# An antibody Fv against VapC9

The target was an archaeal VapC9 PIN-like domain-containing protein.

Target: MKKKKVILDTNFLLIPGQFKIDIFTQIENLVKEPIVLCIINKSIKELNQLAVVGKEKDRFAAKLALVLIRQKNLKTLNSFATKRSVDDIIVRKADNNTYVATQDKALRKRLREKKAKIIGMRQKKYLVII

Starting Fv (VH and VL, each numbered sequentially): VH: QVQLQQSGAELARPGASVKLSCKATGYTFTDYFIQWVKQRPGQGMEWIGAIVPEKGATRYTQKFKGKATLTADKSSSTAFMQLRSLASEDSAVYYCARGSLYNPFEVAYYWGQGTTLTVSS VL: QAVVTQESALTTSPGETVTLTCRSSTGAVTDLHFANWVQEKPDHLFTGLIGGTNNRFPGVPARFSGSLIGDKAALTITGAQTEDEAIYFCALFYDGVWVFGGGTKLTVL

This is the structural model for those sequences.
């Protein structure tokens, strides 16, 4: 039995610290099938940079995201394409068995072409499948 | 083999500036922070700041803002720390250390050998 | 600025279990402080041991473990060895910067 992948982009992982929302519980309730929560290894790099050299508001959210990645046992999806953006890597890994959690409208458009399902946040309160 | 090779000992006068270097070999320079630490006898260790070599972004402990300036040259895989307006309390051993951007929970596993700075009149 | 406090010195014997502690002036140490432990051996030889509270760096002996005990971070050496005689620094992460403790000199007799 194969679980569906839920890939969270870097900025989506900032939501718990920015808006005090438990995105993980909401994703589990929203997706009515077995899932594995995933991140791209380059997202860890982006979060770590943000926690140290980022703007004040972003540093805390990034620090919390790094702790939550470990606490929630997110699976790291490795990429050897060091020059590609996280968004490009996500699009390459997406298919019709993939959910992608993102607020980025440009990324959402590319993901629809891949027939991936999209999780977004409404009104800074709720996650929805779009 | 990962190595951080620091520049040699420095002797400086009060009020002067010095620029310390840290040459990195054995790894992809832009995948890691370079961090700088000050150690005085009996004073323990003080974290000065870090630089992300890819973009040159920096972070400093408040005490060292205006005192230290961190830079990096990607083409030579070398990080630099400039200390300005030197005073006797700047006499110390200064270390560079490598922190992983992909392992977010570490200060540093690899350390340079240290550079001794002596500030005397 | 936060102050990080460690025991100045501890003595143990080979085979004994010893625990070093790391206290924050700002309150309880949590996983959000990413407690790190660094070993300094003679000739200014620095090696990272533990990061993120309890993650051993590659090649660090299993006798070293990190944890949170009460309001402090802790480094425990289970079955101390004579080569463990060193100075041990903890570092805690605050809002993009690290603060080191004063270091604990561990003597193994």
């Amino acid at each position: 039995m194969k679980k569906k992948k839920v890939i969270l982009d870097t900025n989506f992982l900032l939501i718990p610290g920015q808006f005090k929302i438990d995105i993980f519980t909401q994703i589990e309730n929203l997706v009515k099938e077995p899932i594995v929560l995933c991140i791209i290894n380059k997202s860890i790099k982006e979060l770590n940079q943000l926690a140290v050299v980022g703007k004040e508001k972003d540093r805390f959210a990034a620090k919390l995201a790094l702790v939550l990645i470990r606490q929630k046992n997110l699976k790291t999806l490795n990429s050897f394409a060091t020059k590609r953006s996280v968004d490009d890597i996500i699009v390459r890994k997406a298919d019709n068995n993939t959910y992608v959690a993102t607020q980025d409208k440009a990324l959402r458009k590319r993901l629809r072409e891949k027939k991936a399902k999209i999780i977004g946040m409404r009104q800074k309160k709720y996650l929805v499948i779009i | 083999q990962v190595q951080l090779q620091q520049s040699g000992a420095e002797l400086a006068r009060p009020g002067a500036s010095v620029k310390l270097s840290c040459k990195a070999t054995g790894y992809t320079f832009t995948d890691y922070f370079i961090q700088w630490v000050k150690q005085r006898p009996g004073q323990g260790m003080e974290w000065i700041g870090a630089i992300v070599p890819e973009k040159g972004a920096t972070r400093y402990t408040q005490k060292f803002k205006g005192k230290a300036t961190l830079t990096a040259d990607k083409s030579s895989s070398t990080a630099f720390m400039q200390l300005r307006s030197l005073a006797s309390e700047d006499s110390a051993v200064y270390y560079c250390a490598r922190g992983s951007l992909y392992n977010p929970f570490e200060v540093a596993y690899y350390w340079g050998q240290g550079t001794t700075l002596t500030v005397s009149s | 600025q936060a102050v990080v406090t460690q025991e100045s010195a501890l003595t143990t014997s080979p085979g004994e279990t010893v625990t070093l502690t790391c206290r924050s002036s700002t309150g309880a140490v949590t996983d959000l402080h990413f407690a790190n432990w660094v070993q300094e051996k003679p000739d200014h030889l620095f090696t990272g041991l533990i990061g993120g509270t309890n993650n051993r760096f590659p090649g660090v002996p299993a006798r070293f473990s990190g944890s949170l005990i009460g309001d402090k971070a802790a480094l425990t050496i289970t079955g101390a060895q004579t080569e463990d005689e060193a100075i041990y620094f903890c570092a805690l992460f605050y809002d993009g910067v690290w603060v080191f403790g004063g270091g604990t000199k561990l003597t193994v007799l």

All structures and changes in binding described here were computational predictions, unconfirmed by measurement.

## CDR-H3 and the helical site

Step 1, VH F33P/P104A, ranked worse than the start. VH F33 had rested on target N48 and V52, and proline kept neither contact. VH P104 had lain against target I44, N48 and L66, whereas alanine reached only N48. The backbone hydrogen bonds from VH S100 and L101 to target N48 also disappeared.

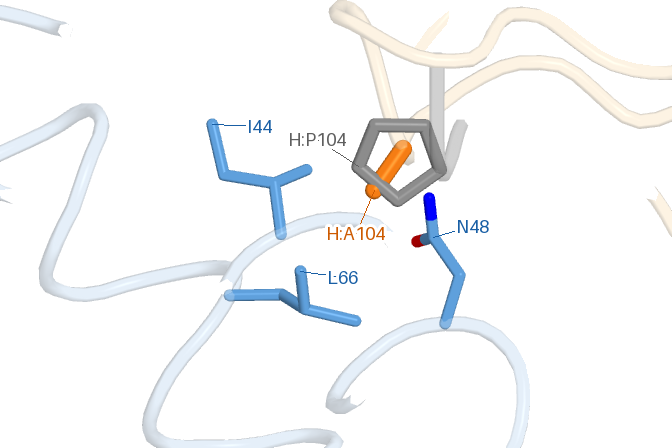
VH P104A beside target I44, N48 and L66, with the old side chain gray, the new one orange and the target's residues blue. In every panel, a dashed line is a polar contact in that particular model; the text counts only contacts that most of the models share.

Step 2, VH P104I/F105E, was much less likely to bind, by the model. Isoleucine gave up target I44 but gained V52 and a backbone hydrogen bond to N48. Glutamate traded the ring's packing against target L66 and R70 for a salt bridge to R70. VH S100 and VL G52 lost their backbone hydrogen bonds to the target.

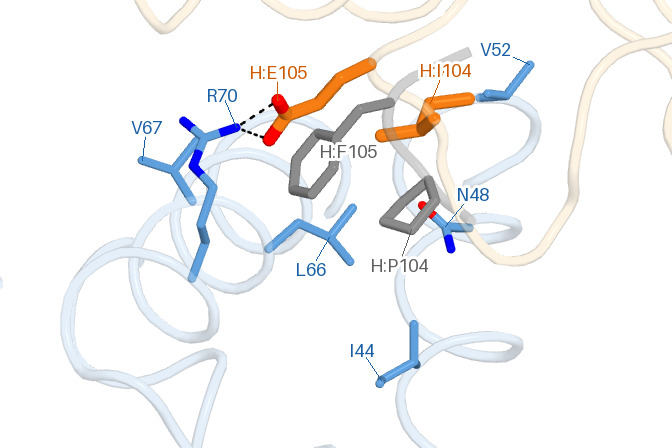
VH P104I/F105E with target I44, N48, V52, L66, V67 and R70.

Step 3, VH P104I/F105S, also ranked far worse. Isoleucine met target N48 and L66, serine only grazed R70, and VH S100 again lost its bond. Proline's rigidity may have shaped the loop, though both isoleucine variants also lacked the neighbouring aromatic ring.

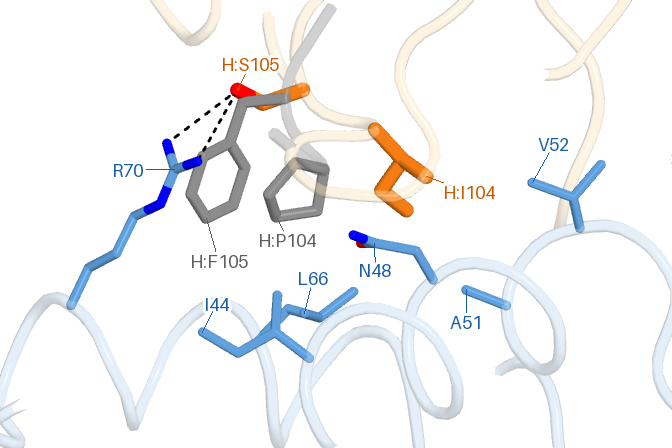
VH P104I/F105S with target I44, N48, A51, V52, L66 and R70.

## Around target K63 and R70

In step 4, VL L32N/N55V ranked worse. Asparagine kept the CDR-L1 backbone hydrogen bond to target K63 but lost leucine's packing against K63, L64 and V67, a surface that probably suited a nonpolar partner. In CDR-L2, valine could not reproduce the hydrogen bond from VL N55 to target R70.

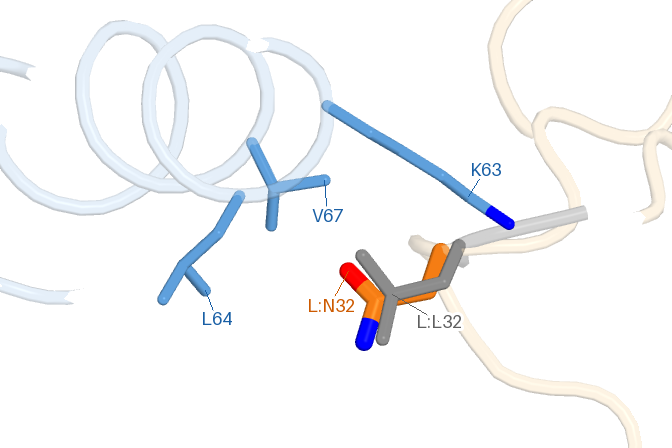
VL L32N with target K63, L64 and V67.

VH P104L/VL F93Y, step 5, was less likely to bind, by the model. Of proline's target partners, leucine retained only L66, and the VH S100 bond broke once more. In CDR-L3, tyrosine stayed on target K63 and hydrogen-bonded to the A51 backbone, but left V52.

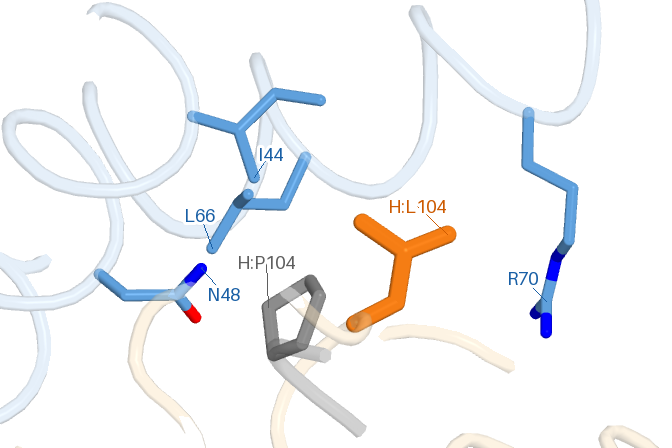
VH P104L with target I44, N48, L66 and R70.

Step 6, VH R59G/VL F34S, ranked worse. Glycine removed a possible repulsion from the target's own R59, but also most of the CDR-H2 arginine's contact with target V52 and V53. Serine hydrogen-bonded to target K63 where phenylalanine had covered K63 and V67. Salt bridges from VH D31 to target K45 and VL D95 to target R59 vanished.

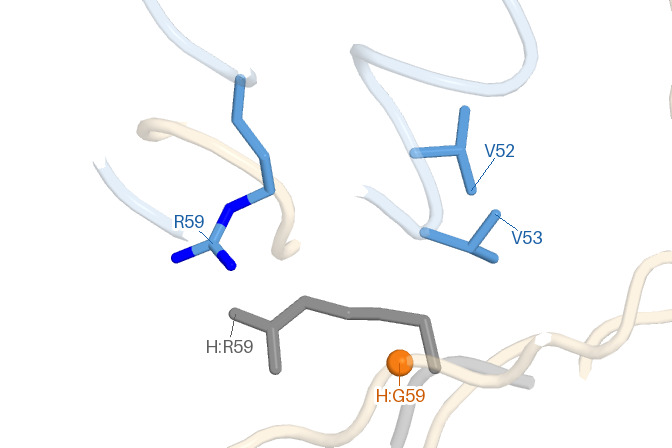
VH R59G with target V52, V53 and R59.

Step 7, VL D31E/N55T, ranked better and became the incumbent. Threonine's hydroxyl preserved the hydrogen bond to target R70 that valine had lacked. Glutamate, like the aspartate before it, only brushed target V67, so the contacts did not explain the gain.

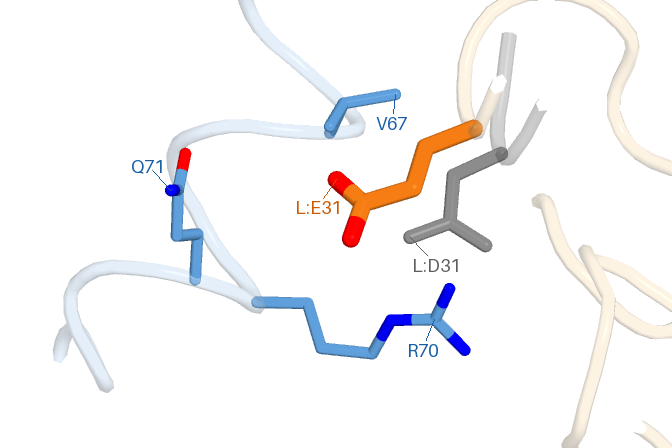
VL D31E with target V67, R70 and Q71.

## The centre and rim of the site

Step 8, VH A57P/L101I, ranked far worse than the new incumbent. Proline sat on target V53 as alanine had. VH L101 had lain along target K45 and Q49 with its backbone bonded to N48, yet isoleucine made no lasting contact. Branching next to the backbone may have fitted this loop poorly.

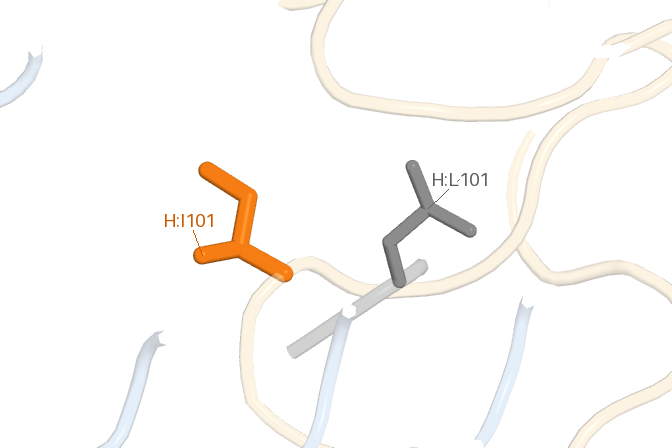
VH L101I, with the old binder laid onto the new pose and no target residue near enough to draw.

By the model, step 9, VH A57E/VL L32D, was much less likely to bind. Glutamate still touched target V53. Aspartate stayed against target K63 but lost the backbone bond to it and the packing on L64 and V67. As with asparagine, a polar group seemed a poor substitute for leucine.

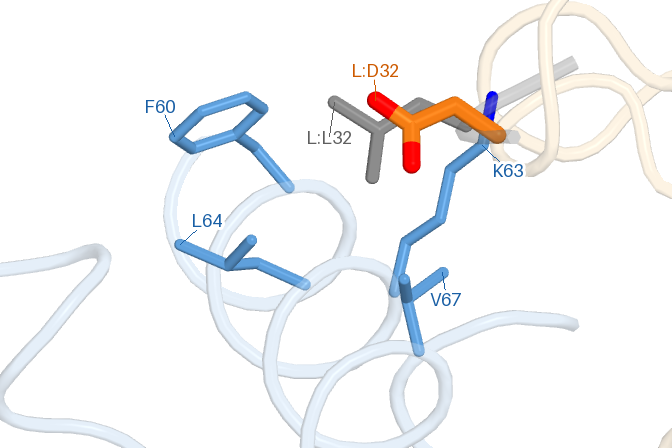
VL L32D with target F60, K63, L64 and V67.

Step 10, VL F57Y/V97I, ranked better and was carried forward. Neither position, in CDR-L2 and CDR-L3 respectively, held a stable target contact before or after, so any benefit was presumably indirect.

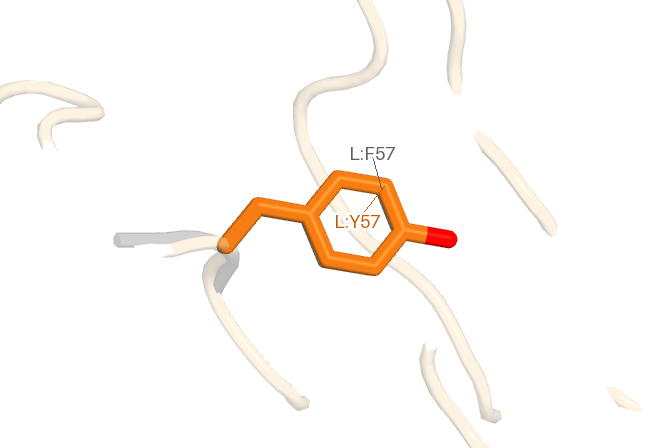
VL F57Y, with no target residue near enough to draw.

VH S100R/VL G52H, step 11, ranked far worse. Arginine lost serine's backbone hydrogen bond to target N48. Histidine kept glycine's backbone bond to target R70 and added packing and further hydrogen bonding there. However, a salt bridge that VL E31 had by then formed with that arginine disappeared.

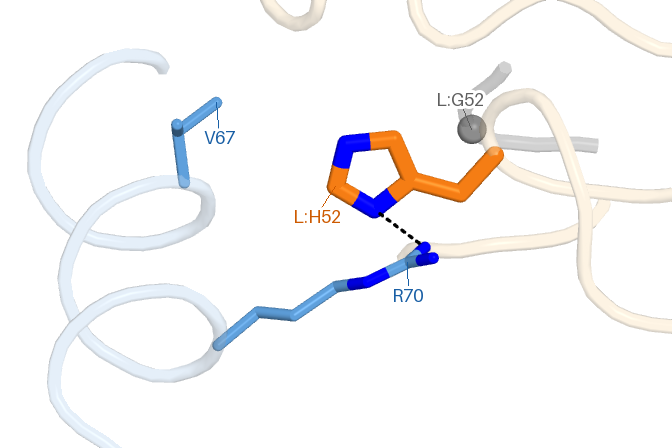
VL G52H with target V67 and R70.

## Target V52, V67 and their neighbours

Step 12, VH R59Y/VL F34Y, was far less likely to bind, by the model. In the incumbent, VH R59 had leaned on target V53 and R59, and VL F34 on target K63 and V67. The variant could not be placed reliably, leaving its contacts unknown.

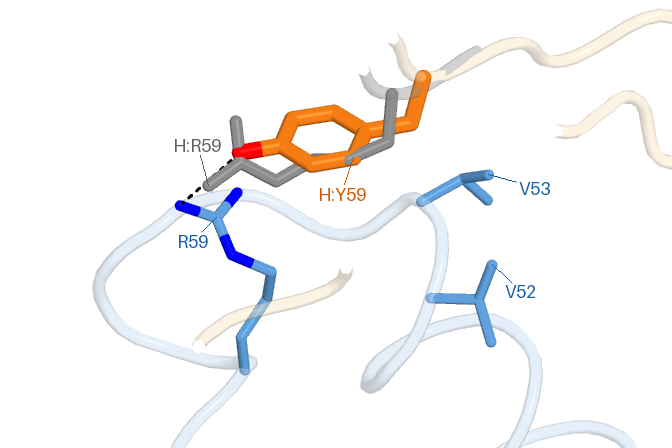
VH R59Y with target V52, V53 and R59.

Step 13, VH G99R/VL F34L, ranked better and replaced the incumbent. Position 99 in CDR-H3 made no consistent target contact as either residue, and leucine merely skimmed target V67 where the ring had covered K63 and V67. Elsewhere, VH F33 gained packing on target N48, while VH R59 settled against target V52 and hydrogen-bonded to its backbone. The gain may have come from this reseating, with neither swap isolated.

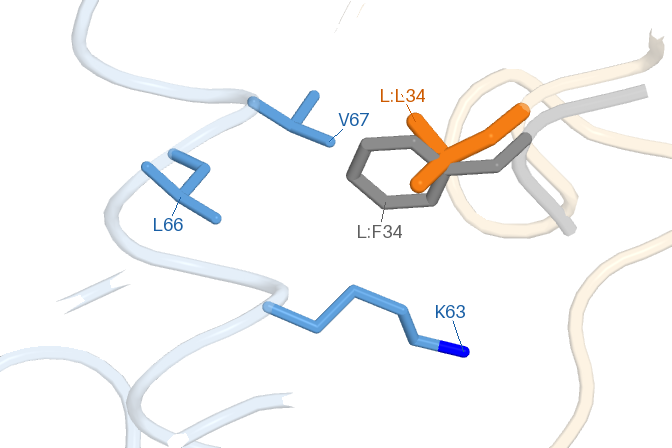
VL F34L with target K63, L66 and V67.

In step 14, VH R59A/VL D95L ranked worse. Alanine touched target V53 but lost arginine's hold on V52. Leucine found target F60 at the expense of aspartate's salt bridge and backbone hydrogen bond to target R59. The new nonpolar contacts apparently did not make up for the polar ones.

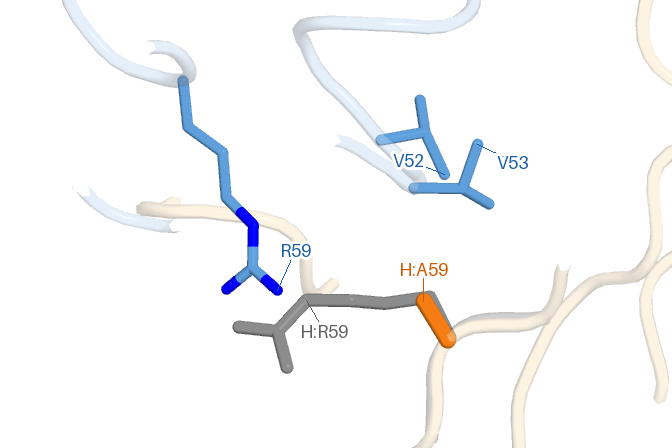
VH R59A with target V52, V53 and R59.

## The helix from target N41 to V53

Step 15, VH L101V/VL G52V, ranked far worse. VH V101 kept target K45 and the backbone bond to N48 but lost Q49, as the similarly branched isoleucine had. VL V52 pressed against target R70 without glycine's backbone bond. With histidine also poorly ranked, that position may have had little room for a side chain.

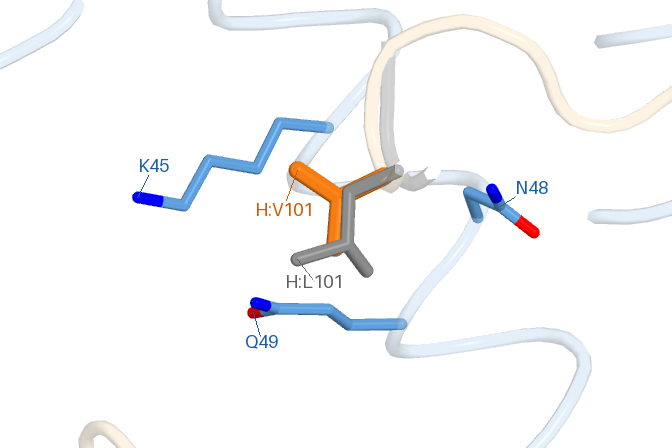
VH L101V with target K45, N48 and Q49.

The model made step 16, VH F33T/Y102F, much less likely to bind. Phenylalanine matched tyrosine's packing on target N41 and K45. Threonine, like proline earlier, lost target N48 and V52, and VH R59 lost its bond to that valine's backbone. The missing CDR-H1 ring was the likelier cause, although it was never tested alone.

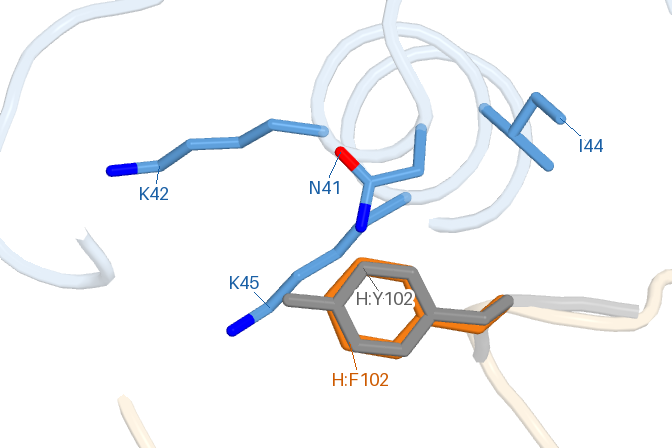
VH Y102F with target N41, K42, I44 and K45.

Step 17, VH V52K/VL F93Y, ranked far worse. Valine had packed against target Q49 and V53. Lysine hydrogen-bonded to Q49 but left V53 and brought positive charge near target K45. Tyrosine again kept target K63 while losing V52, and VH L101 lost its bond to target N48.

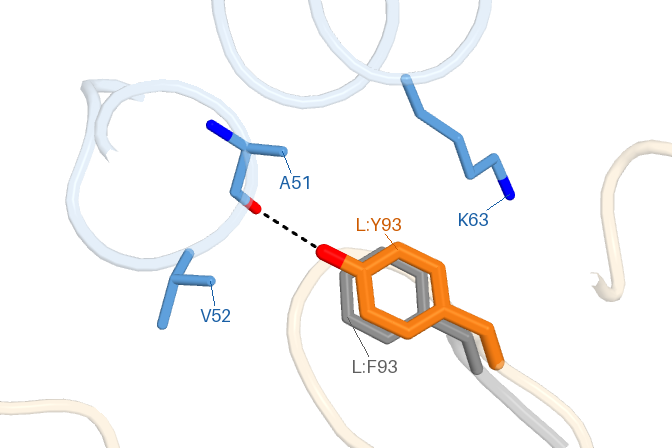
VL F93Y with target A51, V52 and K63.

## What the target favored

The best design, from step 13, carried VH G99R and VL D31E/F34L/N55T/F57Y/V97I. It ranked far better than the start and had a confidently predicted interface.

Final Fv: VH: QVQLQQSGAELARPGASVKLSCKATGYTFTDYFIQWVKQRPGQGMEWIGAIVPEKGATRYTQKFKGKATLTADKSSSTAFMQLRSLASEDSAVYYCARRSLYNPFEVAYYWGQGTTLTVSS VL: QAVVTQESALTTSPGETVTLTCRSSTGAVTELHLANWVQEKPDHLFTGLIGGTNTRYPGVPARFSGSLIGDKAALTITGAQTEDEAIYFCALFYDGIWVFGGGTKLTVL

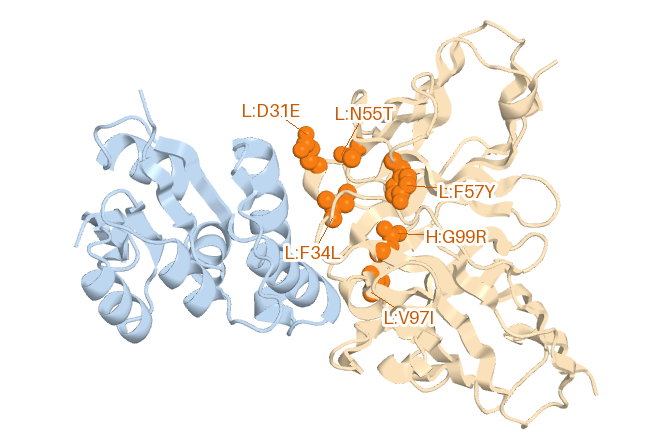
The final complex, with the target pale blue, the binder pale orange and side chains that differ from the start as orange spheres.

Because swaps came in pairs, preferences at single positions remained inferences. The predictions favored an intact CDR-H3: VH S100 and L101 bonded through their backbones to target N48, with VH L101 along target K45 and Q49, proline at VH 104 on target I44 and L66, and aromatic rings at VH 102 and 105. Nonpolar side chains suited the rest of the core, with VH F33 and VL F93 on target V52, VH V52 on target V53, and VL L32 on target L64 and V67.

The target's basic residues were best met by acidic or polar partners: VH E54 for K45, VL D95 for R59, and VL E31, N54, T55 and the G52 backbone for R70. Arginine was favored at VH 59 despite the nearby like charge.

The predictions argued against replacing VH P104, shortening or beta-branching VH L101, removing the rings of VH F33 or F105, making VL L32 polar, or enlarging VL G52. Improvements came from swaps at the edge of the interface or outside it that left the core largely in place.